The starting design is an 86-residue minibinder that lays its second helix across the target, an Agenet domain-containing protein from asterids. All structures and outcomes here come from computation, with no affinity ever measured.

Target: MGFKRGDVIEVASKDEGFVGSYYEAIVVCQPLKKDYIVQYKTLMRDDHSGPLTEFVTLDELRPVPPEIPVSRFDVHDRVDAYSNDGWWVGKITGKIGATYFVYFELSGDECGYGISDLRVHQDWADGKWICSKEGAISV

Starting design: GLSLPEKIERSREEIAEWQSMIAELKAAYEARRAELQAQLNGADGATAAELEIDIFRLDARYRRKQKQLKAVLSRIQRRLARLLAQ

Co-folded model of the target and the binder:
Amino acid sequence: MGFKRGDVIEVASKDEGFVGSYYEAIVVCQPLKKDYIVQYKTLMRDDHSGPLTEFVTLDELRPVPPEIPVSRFDVHDRVDAYSNDGWWVGKITGKIGATYFVYFELSGDECGYGISDLRVHQDWADGKWICSKEGAISV
Amino acid sequence: GLSLPEKIERSREEIAEWQSMIAELKAAYEARRAELQAQLNGADGATAAELEIDIFRLDARYRRKQKQLKAVLSRIQRRLARLLAQ
Repeated sequence: MGFKRGDVIEVASKDEGFVGSYYEAIVVCQPLKKDYIVQYKTLMRDDHSGPLTEFVTLDELRPVPPEIPVSRFDVHDRVDAYSNDGWWVGKITGKIGATYFVYFELSGDECGYGISDLRVHQDWADGKWICSKEGAISV
Repeated sequence: GLSLPEKIERSREEIAEWQSMIAELKAAYEARRAELQAQLNGADGATAAELEIDIFRLDARYRRKQKQLKAVLSRIQRRLARLLAQ
């Protein structure tokens, strides 16, 4: 399985301390058998000259997950919350008004998000999407 | 559960821990970059080109990891600010 120039993908960290974040990027090219050059959508270079470009390995890449529409999230649902240029895996802990609260196990903190900044969490494994919500598995 | 003063103290401790991780990442990056630069200064031809690629990879990977750690730190700092505003 591979990606080609122009594919929109997510870069996922495999480092133990950083598992649980996904950054959208576009494949620029595949200069080596296992290596891709990607350009991030929103992460910027230090000098702000343009989007960050990175060499990543195939195992750090996944497709953009299919959209799974939901009208609401329930407590304990695994979600990705969008902030700080990326999606961050967390768990719904409650809701007040239109604001959902999401707990992030990595940092031990909780933040509020509107439903438009949340998506159903999905894992990419063996070329298939595995959805955390009951009964929904995307291909 | 934790009292408000205990939540504040835990948040301050976590901030210090994440600041330390950011500093350690930076120090490790700077040491590795200096090592590669020293090798590059003594290299020629294909070896020099390969080392320039290694430095580019190191720089970009460091930037992404720095952004990740700082994003977590920012969330904890916002949590502390909310607790102090109680």

Along that helix, binder R57, R61, R63, R64 and K65 pair with acidic target residues. Binder Q68, L69, A71 and V72 cover an aromatic patch formed by target F18, Y23 and W88, and binder R75 and R79 reach the target's S107 to D109 stretch. From the first helix, W18 rests on target L106.

Problem: What does L69S, on the binder's second helix, do?

Solution: Predicted binding is essentially unchanged. Serine touches target F18 as leucine does, so a large hydrophobic side chain seems unnecessary here. The starting design remains the current lead.

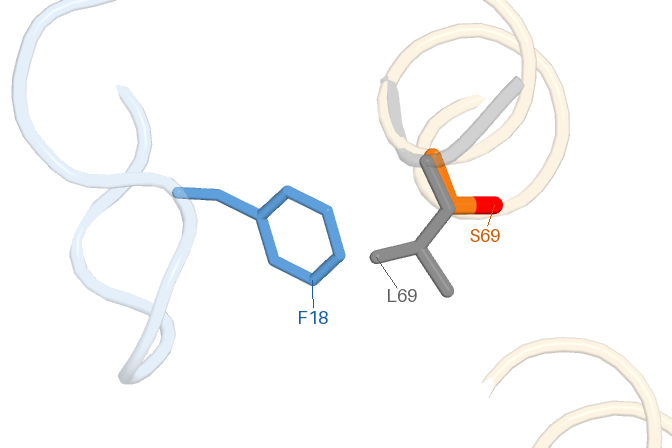
L69S beside target F18, with the old side chain gray, the new one orange and target residues blue. Only one of the repeated predictions is pictured each time, with dashes for its possible hydrogen bonds; the discussion ignores those that don't recur across predictions.

Problem: How does R64Y, in the middle of the interface, fare?

Solution: It is predicted to be severely damaging and is dropped. Arginine hydrogen-bonds to target Y40 and forms salt bridges with target E54 and E60. The tyrosine design cannot be placed reliably, so the cause is an inference: a neutral ring cannot supply those charge pairs.

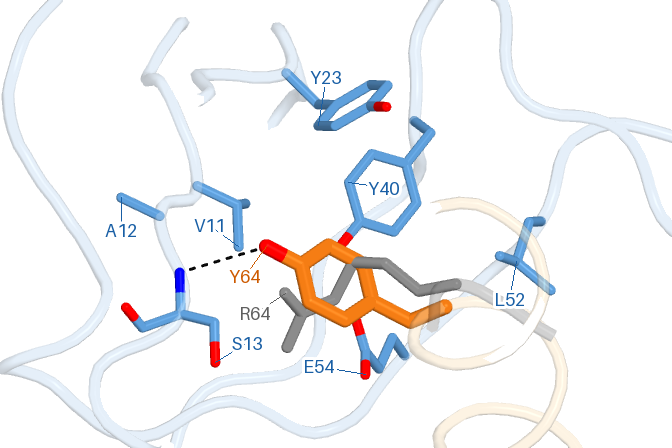
R64Y among target Y23, Y40, L52 and E54.

Problem: What follows from K65E, one position along?

Solution: Predicted binding is sharply reduced, and lysine stays. It pairs with target D15, which glutamate would probably repel, although this design yields no dependable model of the complex.

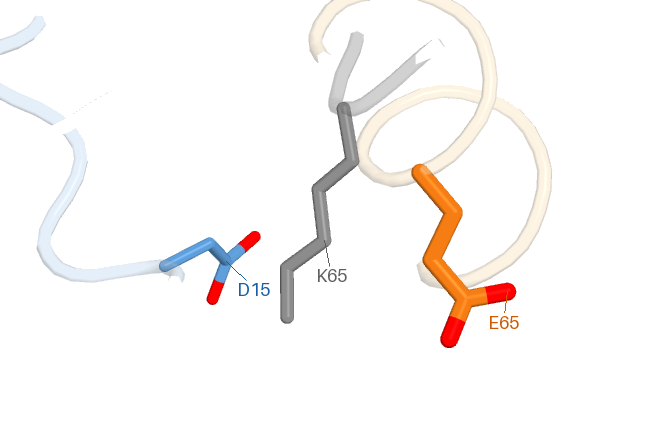
K65E with target D15.

Problem: And if the replacement is R63T?

Solution: Predicted binding is improved, making this design the current lead. Arginine lies against target D46 and L52, with a salt bridge to D46. Threonine keeps both neighbours and hydrogen-bonds to D46 instead. A compact polar group may fit here more easily than a long, flexible one.

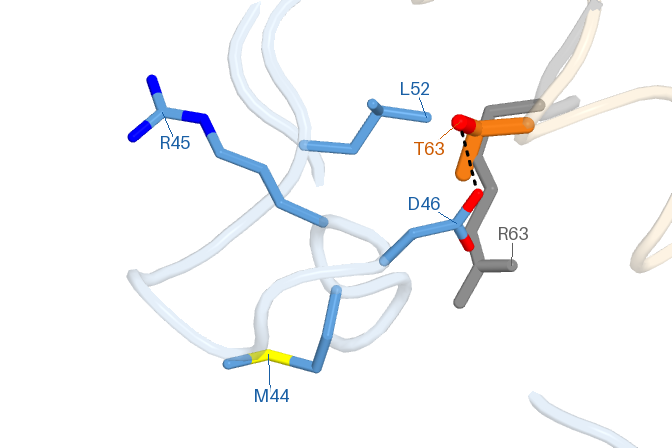
R63T near target D46 and L52.

Problem: With T63 in place, what does A71Q bring?

Solution: It is predicted to be damaging, so alanine is retained. Alanine nestles against target N84 and W88. Glutamine keeps W88 and hydrogen-bonds to target Y23, but leaves N84. Elsewhere, binder R75 trades packing on target F104 for S107, binder V72 leaves target S107, and binder R57 loses its salt bridge to target D35. The extra bulk may shift the helix.

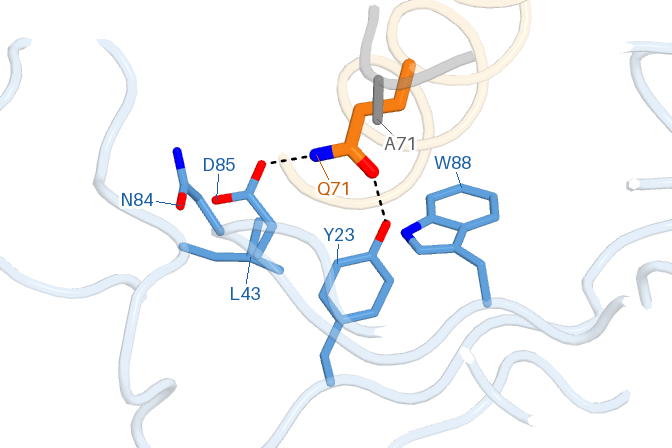
A71Q with target Y23, N84 and W88.

Problem: How does the current lead respond to R64E?

Solution: Predicted binding is greatly reduced, and the replacement is discarded. In the current lead, arginine pairs with target D15 and E54 and hydrogen-bonds to target Y40. No trustworthy arrangement emerges for glutamate, plausibly because it puts an acid among acids.

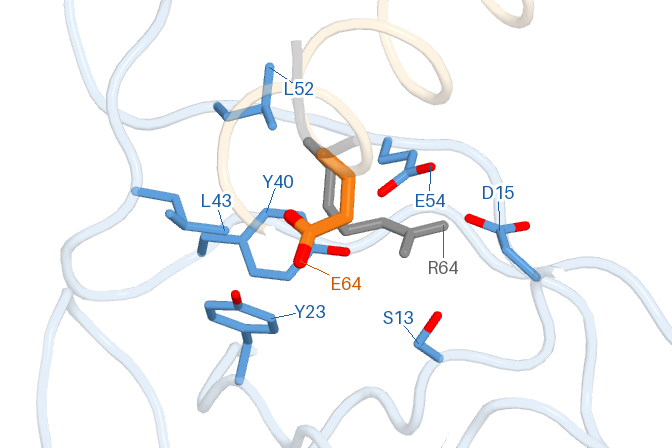
R64E laid onto the earlier design's pose, near target D15, Y40 and E54.

Problem: What about E14K, on the first helix?

Solution: This replacement is predicted to be advantageous and joins T63 in the current lead. Glutamate has no lasting partner, whereas lysine hydrogen-bonds to the backbone of target L106 and leans on S107. Binder I76 also gains target D109 and binder R79 pairs with target E110, though binder V72 leaves S107. Both the longer reach and the positive charge may suit this acidic region.

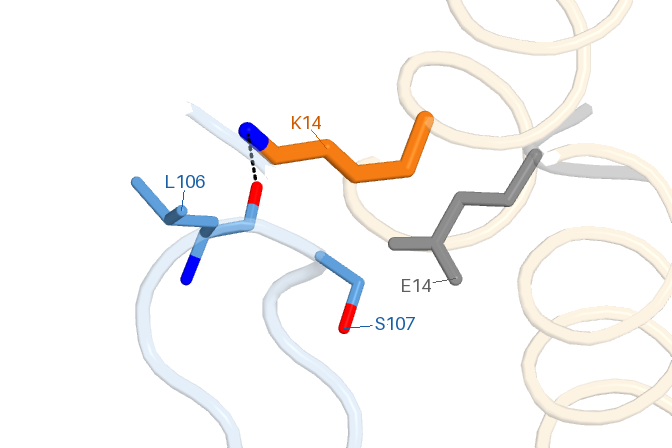
E14K beside target L106 and S107.

Problem: Back on the second helix, what is the effect of R75H?

Solution: Predicted binding is reduced, and the current lead stands. Arginine lies against target F104, D109 and C111, hydrogen-bonds to S107 and forms a salt bridge with D109. Histidine keeps only C111 and hydrogen-bonds to target S83 and N84, while binder K14 and W18 lose target S107. Shorter and mostly neutral, it apparently cannot do arginine's job.

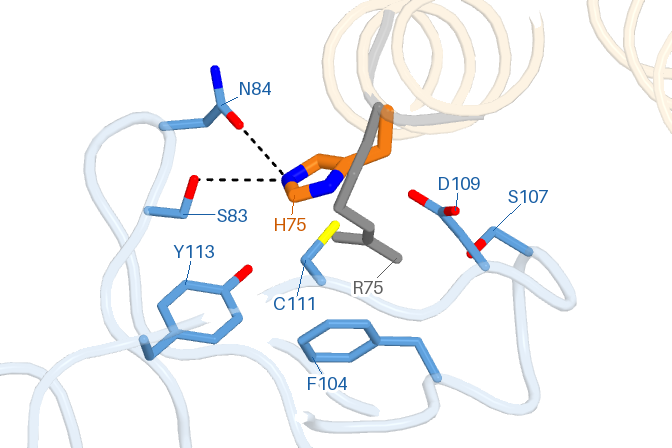
R75H among target S83, N84, F104, D109 and C111.

Problem: How does R75Q compare with the current lead?

Solution: It is predicted to be strongly damaging and is set aside. Glutamine preserves the hydrogen bond to target S107 but gives up target F104, D109 and C111. That bond alone seems insufficient, even with binder R82 now pairing with D109.

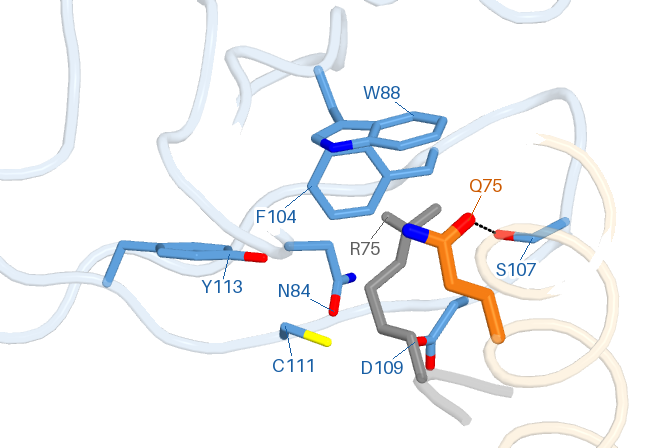
R75Q with target F104, S107, D109 and C111.

Problem: What happens with K14Y?

Solution: The replacement is predicted to be tolerated, and the current lead keeps lysine. Tyrosine loses the hydrogen bond to the backbone of target L106 but lies across S107 and G108, so broader packing may offset the loss.

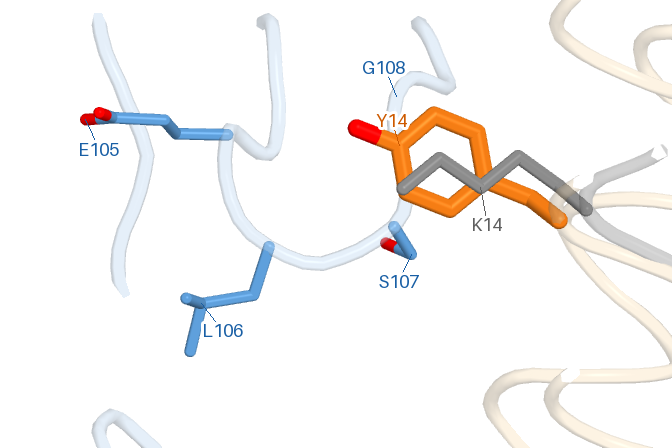
K14Y along target L106, S107 and G108.

Problem: What does R64E do now that the binder carries K14?

Solution: Predicted binding is reduced, so arginine stays. Glutamate forfeits the hydrogen bond to target Y40 and the salt bridges to target E54 and E60. It sits close to E54, which supports repulsion as an explanation.

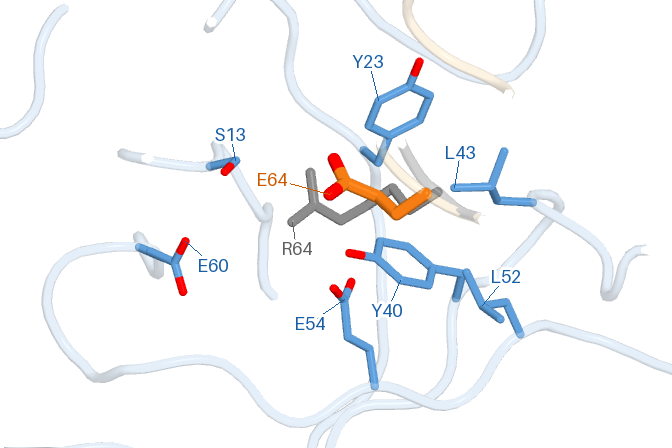
R64E near target Y40, E54 and E60.

Problem: Where does F56R, earlier in the second helix, leave the design?

Solution: Predicted binding stays about level, and the current lead is kept. Phenylalanine rests on target T53 and F55, while arginine finds no stable contact. This packing therefore appears to contribute little.

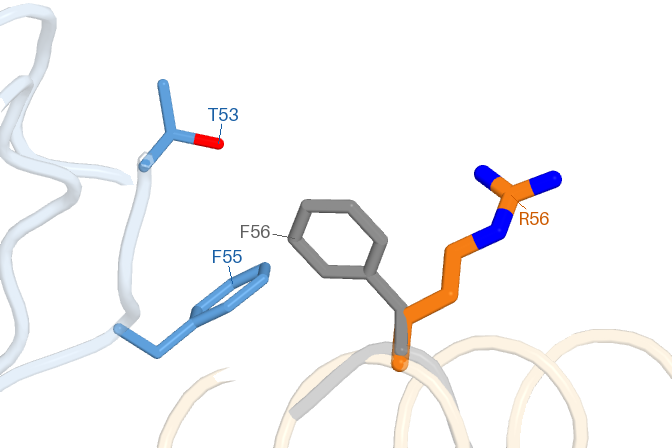
F56R beside target T53 and F55.

Problem: What comes of W18Y, on the first helix?

Solution: It is predicted to be tolerated, without displacing the current lead. Tryptophan touches target F18 and S107, and tyrosine only S107. The smaller ring seems to be enough.

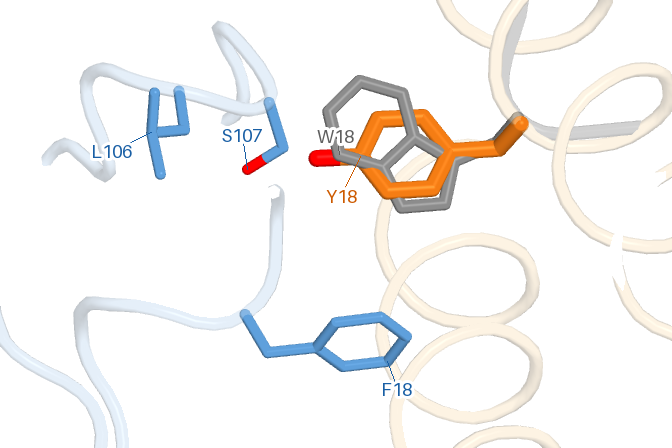
W18Y with target F18, L106 and S107.

Problem: How does R79Y, late in the second helix, turn out?

Solution: Predicted binding is improved, and Y79 enters the current lead. Tyrosine gives up arginine's salt bridge to target E110 but still lies against D109 and E110, and binder R10 gains a hydrogen bond to the backbone of target G108. The ring may seat this end better, though the contacts do not fully explain the gain.

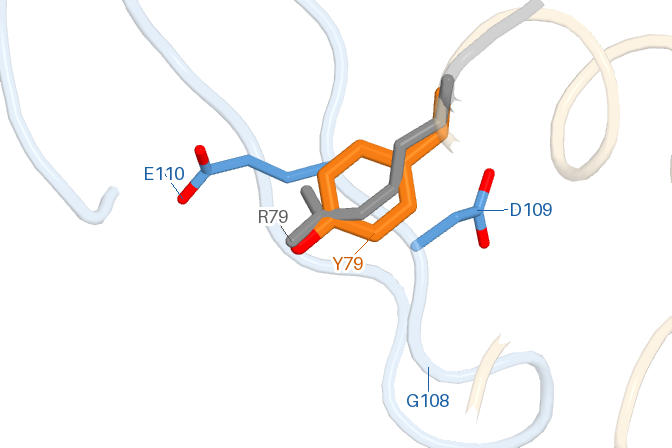
R79Y beside target G108, D109 and E110.

Problem: Next door, what does R78D do?

Solution: Predicted binding is about the same, so the replacement is not carried forward. Arginine only grazes target N84 and aspartate engages nothing consistently, which probably explains why the charge matters so little.

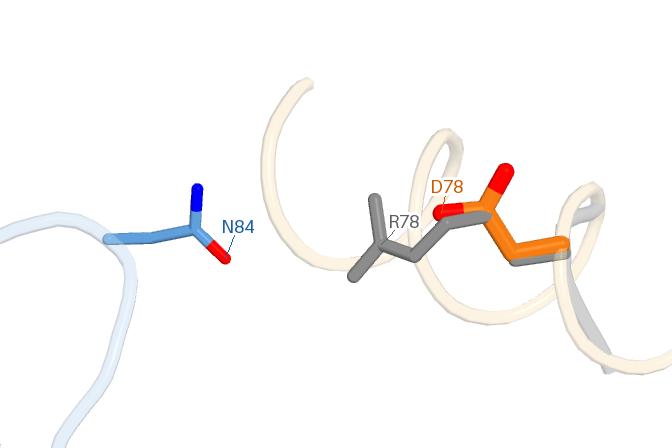
R78D near target N84.

Problem: With Y79 present, what is the result of R75Y?

Solution: It is predicted to be heavily damaging, and arginine remains. Tyrosine turns toward target S83 and N84, abandoning arginine's contacts with target F104, S107, D109 and C111. Binder R10 and K14 also lose their hydrogen bonds to the target backbone, suggesting that the disturbance spreads to the first helix.

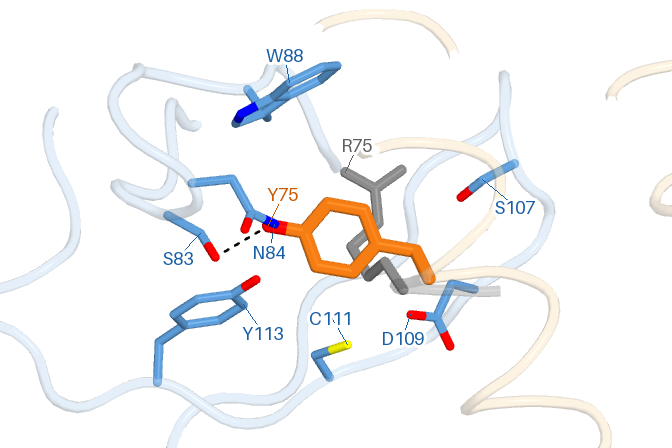
R75Y among target S83, N84, S107 and D109.

The best design overall combines R63T, E14K and R79Y. Its modelled interface is confident, and its predicted binding is far better than that of the start.

Final design: GLSLPEKIERSREKIAEWQSMIAELKAAYEARRAELQAQLNGADGATAAELEIDIFRLDARYTRKQKQLKAVLSRIQRYLARLLAQ

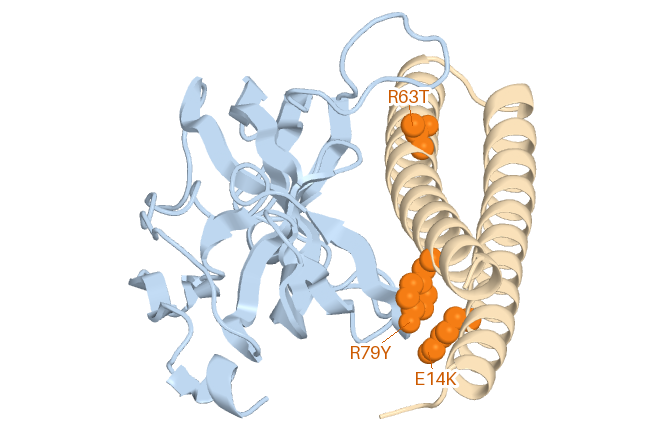
The whole final complex, with the target pale blue, the binder pale orange and the side chains that differ from the start as orange spheres.

For this target, the predictions favor a helix with precisely placed positive charges: arginine at binder position 64 for target Y40, E54 and E60, lysine at 65 for target D15, and arginine at 75 for target F104, S107 and D109. Around these, they favor a small residue at 71 against target W88, threonine at 63, lysine or tyrosine at 14 beside target S107, and tyrosine at 79 over target D109 and E110. Binder positions 18, 56, 69 and 78 each tolerate the one replacement tried. The predictions argue against glutamate at 14, 64 or 65, tyrosine at 64, glutamine at 71, and exchanging R75 for histidine, glutamine or tyrosine, even when new hydrogen bonds form.